User: The target is the endodeoxyribonuclease RusA from Burkholderiales, or possibly one domain of it, and the binder is a 78-residue minibinder.

Target: MSAVTFVVPGQPQGKGRAKIVKIGGFSRMATPAKTVAYEGLVAHAAQMALAGRPLLQGPVHVRLAVECQVPGSWSQKKQRAAINGEVMPTTKPDIDNVIKAVFDGCNGVLWKDDVQVVQVTVVKQYSATPCVRFAAVELQPVSADQPQRELLGEPA

Starting binder: SKKEFLREMRKLANEFEDEELRNLFLSLLDEYEKTGSFEEIEDFFAFIFEQMKEIRNPKDKKVLAQVAKEYLKYADSQ

Backbone model:
Amino acid sequence: MSAVTFVVPGQPQGKGRAKIVKIGGFSRMATPAKTVAYEGLVAHAAQMALAGRPLLQGPVHVRLAVECQVPGSWSQKKQRAAINGEVMPTTKPDIDNVIKAVFDGCNGVLWKDDVQVVQVTVVKQYSATPCVRFAAVELQPVSADQPQRELLGEPA
Amino acid sequence: SKKEFLREMRKLANEFEDEELRNLFLSLLDEYEKTGSFEEIEDFFAFIFEQMKEIRNPKDKKVLAQVAKEYLKYADSQ
């Protein structure tokens, strides 16, 4: 069982609220363009990482690193502190909204539905290169056909 | 900048193999250049990006991902 890993480039985005748009004199709710673009980047990265393998079907453990841009307006001392983890991001985007955008991007392309995700580990931190780092591992029960493989660690 | 954004986007638009998609995108960029209103074209970009899961042509999928990347970078500055 191997992990599916990928990186979504750019400043992490949280899922935006639907907004009212006008088309032909009618108002309707639509997802903001930034949200759709970001979910599309997630989908693309996930598809490339999966490389034509079947979608993950079992229970999934997801790890995320939400790596935020260090503000360029900060002093050099504060920027170094941010890179070193001494200053942590307490501003937008909200970590839960990033999870939502990433999971929505993966739906239908990495897994059928994010209800399959049973464990999530997430950190939000500053980075010199803003991105979201993603890893997913399908959790599989030990089958009766493989109990002896787990015992193969015994010396011969 | 707007100038750099338009230049990079036109380069990417010309990489689309699908003629309808290419012409649609170039037309959108032309309109943005003339009017200068980013808000007027946002919904059109949203429509284009909704196609990312649906596009089967591997080249055009890659081009559209690069378009999305440039759009997000620019949109954050607006």
């Amino acid at each position: 069982m191997s992990a599916v890993t990928f990186v979504v480039p750019g400043q992490p985005q949280g899922k935006g609220r639907a907004k009212i748009v006008k088309i032909g004199g009618f108002s309707r709710m639509a997802t903001p363009a930034k949200t759709v673009a970001y979910e599309g980047l997630v989908a693309h990265a996930a598809q490339m990482a999966l490389a034509g393998r079947p979608l993950l079907q079992g229970p999934v453990h997801v790890r995320l690193a939400v790596e935020c841009q260090v503000p360029g307006s900060w002093s050099q001392k504060k920027q170094r502190a941010a890179i070193n983890g001494e200053v942590m991001p307490t501003t937008k985007p909200d970590i839960d909204n990033v999870i939502k955008a990433v999971f929505d991007g993966c739906n239908g392309v990495l897994w059928k539905d994010d209800v399959q995700v049973v464990q999530v580990t997430v950190v939000k931190q500053y980075s010199a290169t803003p991105c979201v780092r993603f890893a997913a591992v399908e959790l599989q029960p030990v089958s009766a056909d493989q109990p002896q493989r787990e015992l193969l660690g015994e010396p011969a | 900048s707007k100038k750099e954004f338009l230049r990079e986007m036109r380069k990417l638009a010309n990489e689309f193999e699908d003629e309808e998609l290419r012409n649609l995108f170039l037309s959108l960029l032309d309109e943005y250049e003339k009017t200068g209103s980013f808000e007027e074209i946002e919904d059109f970009f949203a429509f284009i990006f909704e196609q990312m899961k649906e596009i089967r042509n591997p080249k055009d999928k890659k081009v559209l991902a690069q378009v999305a990347k440039e759009y997000l970078k620019y949109a954050d500055s607006q």

Where do they meet?

Model: The binder's third and fourth helices lie against a mostly helical surface running from target Ala33 to Gln47. Target Pro9, Gln13, Lys19 and the stretch from Asp104 to Val109 also take part. All structures and binding changes here are computed, not measured in the lab.

User: Is a gain, a loss or no change predicted from Lys53Asn in the binder?

Model: A large loss. Lys53, on helix 3, rests against target Ala43 and Val109 and hydrogen-bonds to the backbone of Asp104 and Asn107. Asparagine leaves no reliable bound structure, probably because it is too short and lacks the charge that suits backbone carbonyls.

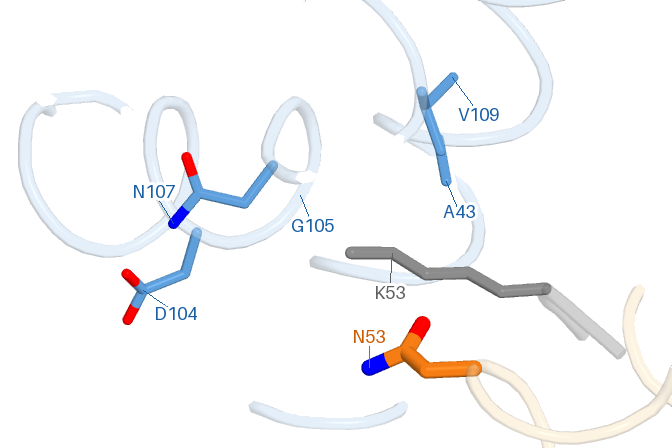
Lys53Asn near target Ala43, Asp104, Asn107 and Val109, with the old side chain gray, the new one orange and target residues blue. The close-ups each come from a single predicted structure, whose polar contacts are dashed; the text goes by what most predictions agree on, which may be fewer bonds.

User: Which direction does predicted affinity move with Met52Gln?

Model: Upward, so this becomes the parent sequence. Both side chains lie against target Gly40 from helix 3, but neighboring Lys53 now also hydrogen-bonds to the backbone of target Gly105. The polar glutamine may help that lysine settle.

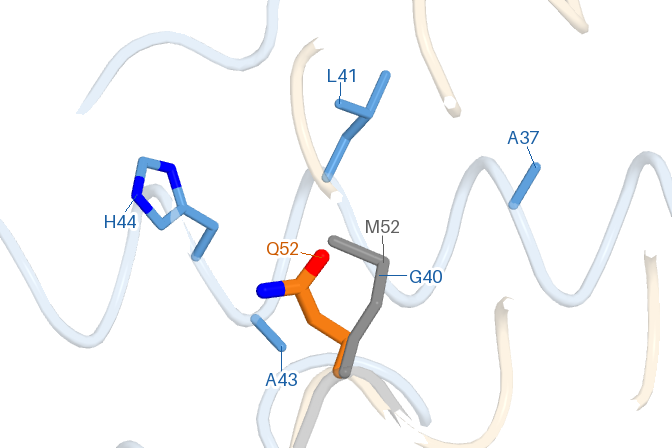
Met52Gln near target Gly40, Ala43 and His44.

User: Going by the predictions, would you keep Glu42Asp or drop it?

Model: Either way; predicted binding hardly shifts, and the parent sequence stays. Glu42, on helix 3, only grazes target Lys19 and Ala33. Aspartate forms a salt bridge with Lys19 and a hydrogen bond to the Ala33 backbone, while binder Tyr71 picks up target Ala37. These added contacts bring no clear benefit.

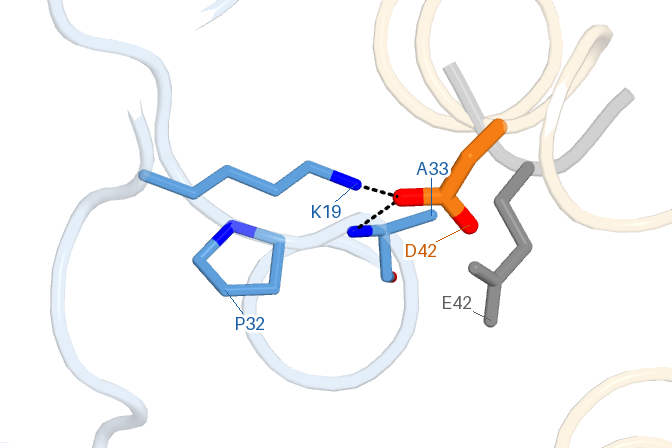
Glu42Asp near target Lys19, Pro32 and Ala33.

User: Say whether Glu42His hurts or helps modelled binding.

Model: It hurts badly. The glutamate's light contact gives way to an uncertain binding arrangement. Since both acids are tolerated, a negative charge near target Lys19 may matter, or the ring may fit poorly.

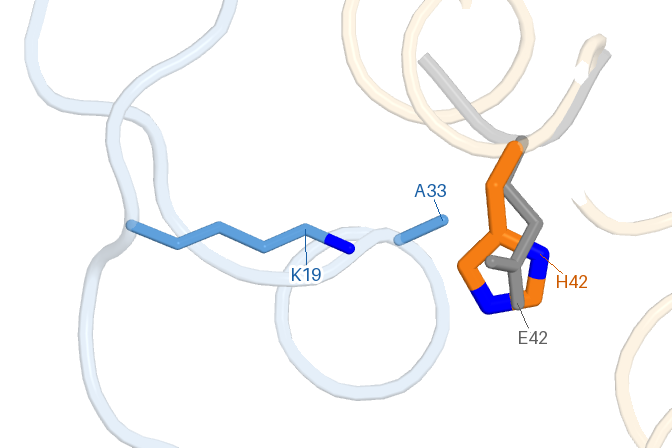
Glu42His near target Lys19 and Ala33.

User: Is predicted binding lost with Lys53Gln?

Model: Yes, it declines sharply, and the binder cannot be placed with confidence. Glutamine can donate hydrogen bonds, but it is neutral and shorter than lysine, so it probably cannot replace the bonds to the backbone of target Asp104, Gly105 and Asn107.

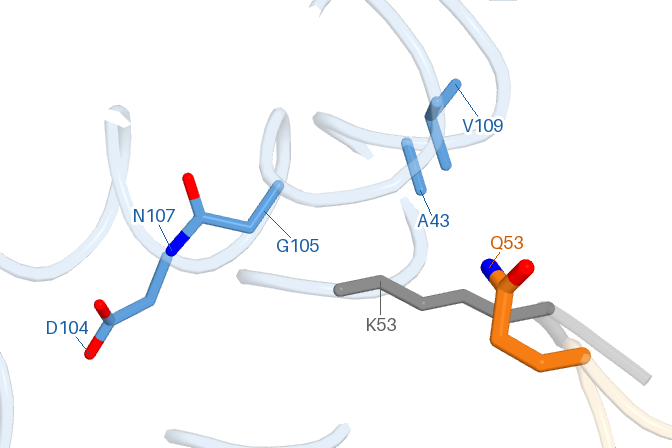
Lys53Gln near target Asp104, Gly105 and Asn107.

User: Gain, loss or no change in the model from Lys53Ala?

Model: A large loss, with no dependable docking. Alanine removes both the amine that bonds to the target backbone and most of the chain that lies along target Ala43 and Val109.

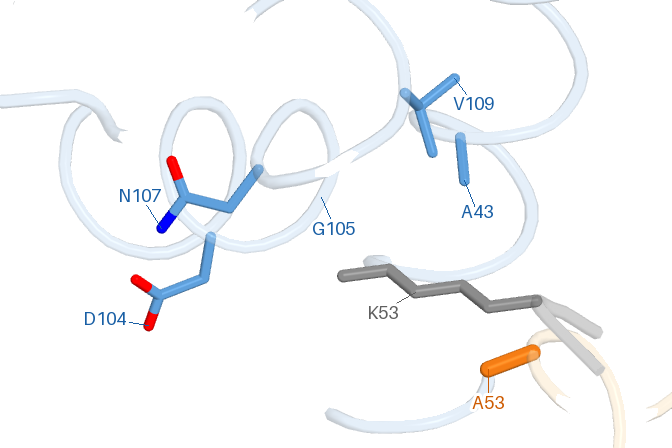
Lys53Ala near target Ala43, Asp104, Asn107 and Val109.

User: Which way does computed affinity go with Asn14Lys?

Model: Essentially nowhere, so Asn14 stays. This position is on helix 1, and neither side chain makes lasting contact with the target.

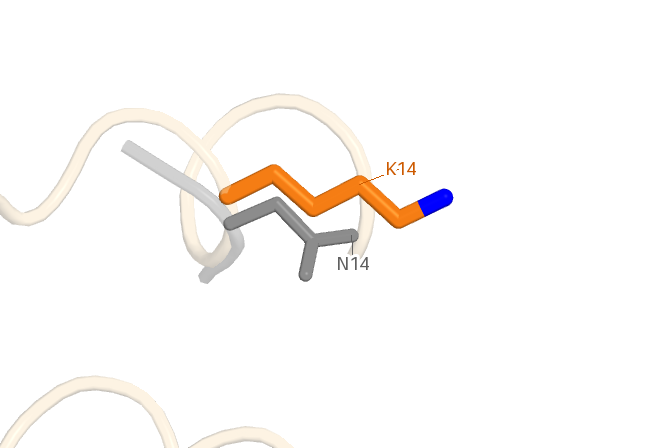
Asn14Lys, with no target residue close enough to show.

User: Would the predictions have you keep or drop Lys53Met?

Model: Drop it; predicted binding suffers greatly. Methionine still touches target Val109, but lysine's other contacts, including its backbone hydrogen bonds, disappear, and binder Gln52 leaves target Gly40. A long, greasy chain seems insufficient without the charged tip.

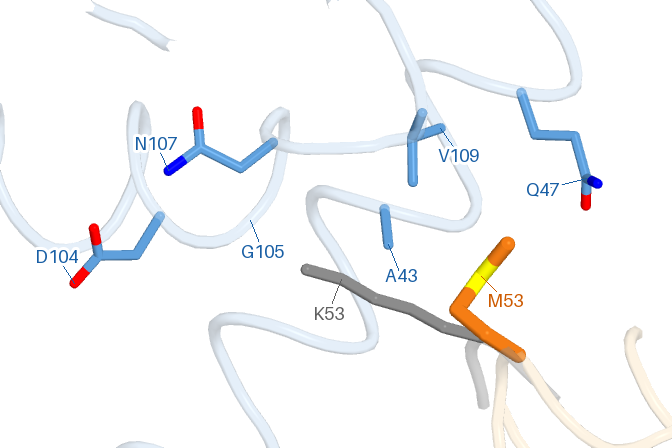
Lys53Met near target Ala43, Asp104, Asn107 and Val109.

User: Does Lys3Glu hurt or help predicted binding?

Model: Neither, and the parent sequence is unchanged. The charge reverses on helix 1, where neither residue engages the target.

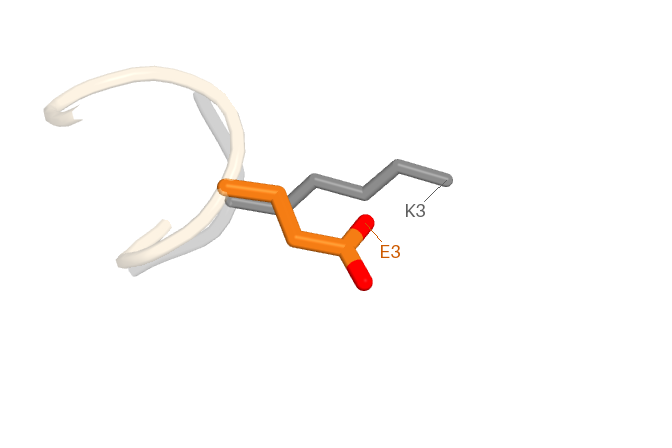
Lys3Glu, with no target residue in range.

User: Is modelled binding lost with Ile41Val?

Model: No, it improves, and this design becomes the parent sequence. Neither residue at this helix 3 position holds a contact with the target, and binder Leu72 loses its contact with target Gln13. That does not explain the gain, though the smaller side chain might adjust the binder's own packing.

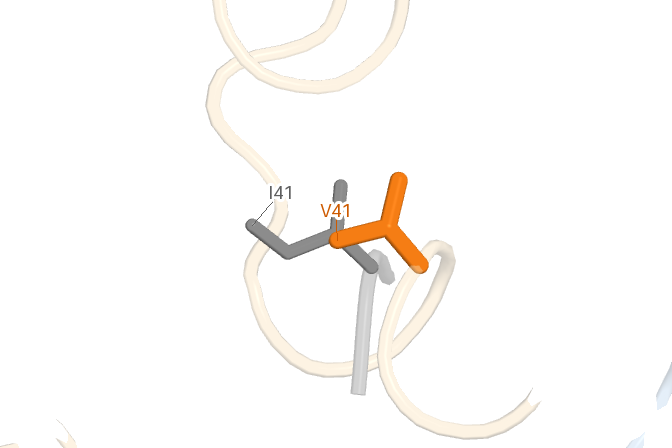
Ile41Val, with no target residue near enough to draw.

User: Is Ala68Lys a predicted gain, a loss or no change?

Model: A large loss. Ala68, on helix 4, sits snugly against target Ala37 and Leu41. With lysine there is no convincing complex, probably because a long, charged side chain cannot fit this tight, nonpolar spot.

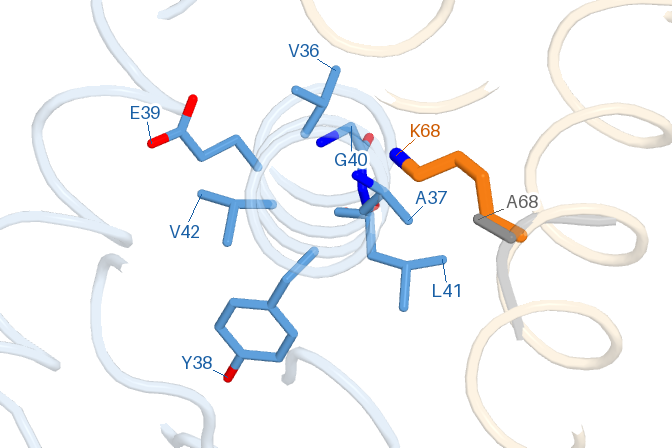
Ala68Lys laid onto the parent's pose, near target Ala37, Gly40 and Leu41.

User: Where does predicted affinity move with Tyr71Leu?

Model: Far downward. Tyr71, on helix 4, lies against target Ala33 and Lys34, whereas leucine leaves the binder's placement uncertain. A shorter, branched side chain may not cover that surface as the flat ring does.

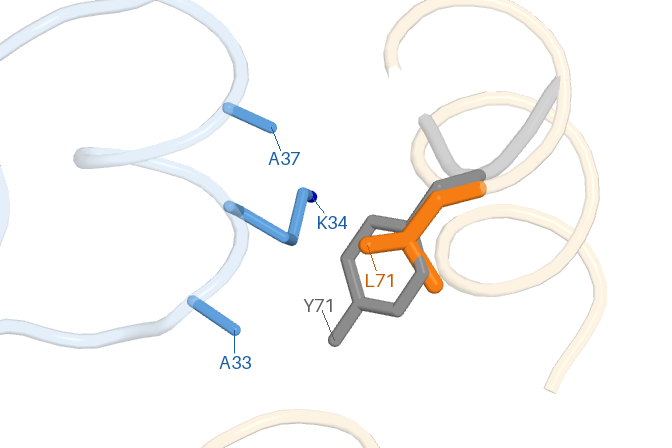
Tyr71Leu laid onto the parent's pose, near target Ala33, Lys34 and Ala37.

User: Would you keep or drop Tyr71Phe, judging by the model?

Model: Drop it; predicted binding suffers, though less than with leucine. Phenylalanine retains target Ala33 and Lys34 and adds Ala37, so lost contacts are not the explanation. The ring seems to preserve the pose, while the hydroxyl may contribute in a way the contacts do not reveal.

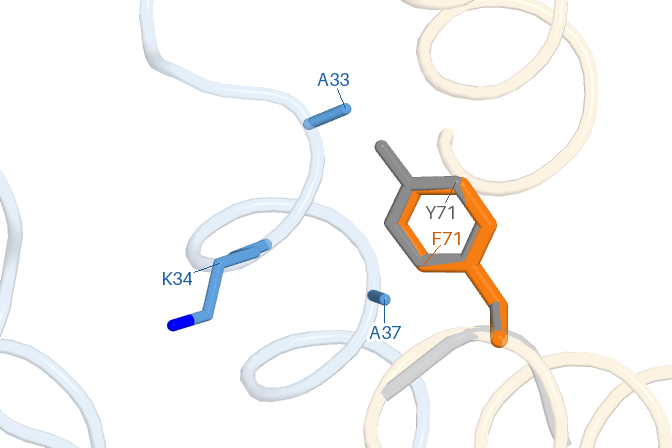
Tyr71Phe near target Ala33, Lys34 and Ala37.

User: Say whether Lys69Leu is expected to hurt or help binding.

Model: It is expected to help, and it joins the parent sequence. Both residues reach from helix 4 to target Pro9 and Leu41, and binder Leu72 now regains target Gln13. Leucine probably suits those nonpolar partners better because it brings no charge.

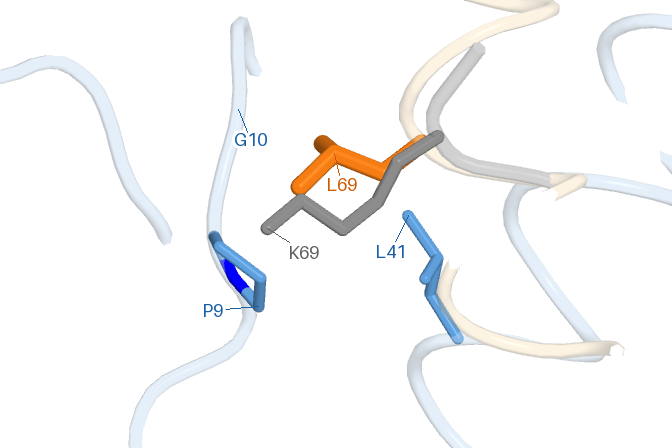
Lys69Leu near target Pro9, Gly10 and Leu41.

User: Is predicted binding lost with Gln52Met?

Model: Yes, it falls steeply. This restores the original methionine, now alongside binder Val41 and Leu69. Either residue touches target Gly40, so the contacts do not account for the drop, but glutamine is favored in both backgrounds.

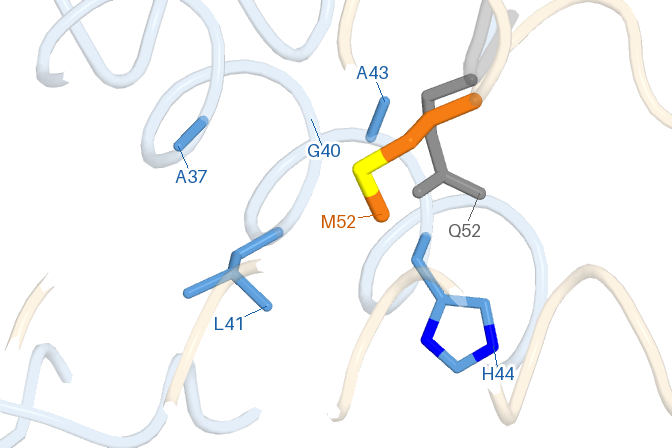
Gln52Met near target Gly40, Ala43 and His44.

User: Gain, loss or no change in the prediction for Ala68Val?

Model: A large loss. Alanine's close fit against target Ala37 and Leu41 gives way to no trustworthy pose. Valine is nonpolar yet fares badly like lysine, suggesting that size is the main constraint.

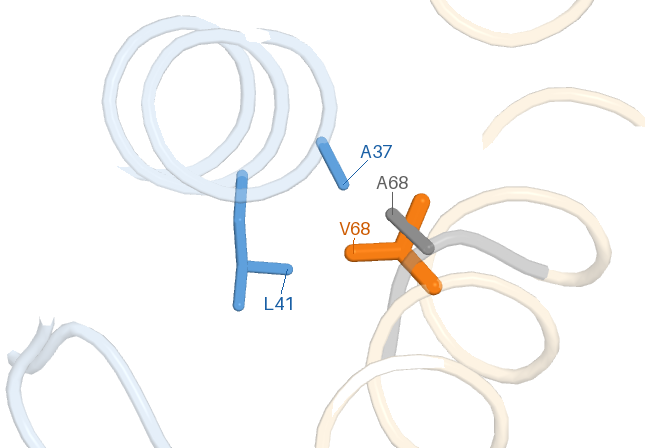
Ala68Val near target Ala37 and Leu41.

User: Which direction does modelled affinity take with Phe47Tyr?

Model: It stays about level, so Phe47 remains. This helix 3 position makes no persistent target contact with or without the hydroxyl.

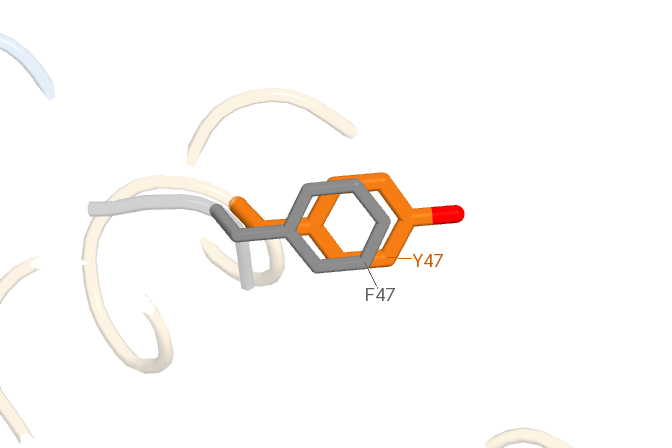
Phe47Tyr, with no target residue close enough to appear.

User: Which design is best overall?

Model: The one carrying Ile41Val/Met52Gln/Lys69Leu. It is predicted to bind far better than the starting binder, with a confidently modelled interface.

Final binder: SKKEFLREMRKLANEFEDEELRNLFLSLLDEYEKTGSFEEVEDFFAFIFEQQKEIRNPKDKKVLAQVALEYLKYADSQ

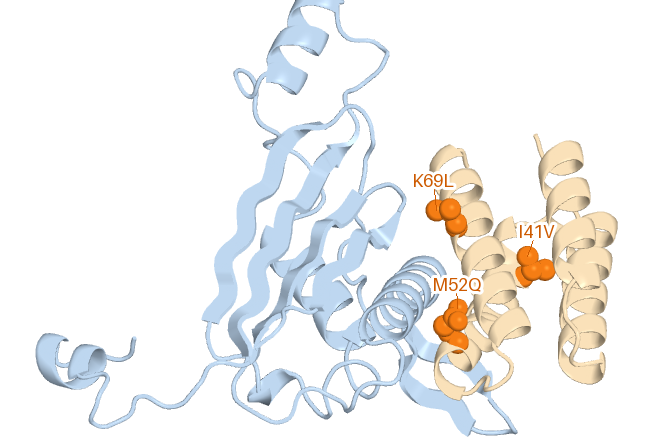
The final complex, with the target pale blue, the binder pale orange and the side chains that differ from the start as orange spheres.

User: So what does this target want from a binder?

Model: On helix 3, the predictions favor lysine at 53, whose length and charged tip suit the backbone of target Asp104, Gly105 and Asn107. They also favor glutamine over methionine at 52, an acid at 42 near target Lys19 and, for unclear reasons, valine at 41. On helix 4, they favor a small alanine at 68 against target Ala37 and Leu41, a nonpolar leucine at 69 against Pro9 and Leu41, and tyrosine at 71 over Ala33 and Lys34.

Other contacts go untested by mutation. Binder Phe49 covers target Val36 and Ala37, and binder Leu72 nestles among target Gln13, Lys34, Ala37, Tyr38 and Leu41. Binder Asp43 and Asp76 form salt bridges with target Lys19 and Lys34, respectively.

The predictions argue against replacing binder Lys53, enlarging Ala68, putting histidine at 42, or removing the ring or hydroxyl of Tyr71. The swaps at binder positions 3, 14 and 47, which make no lasting target contact, are predicted to matter little.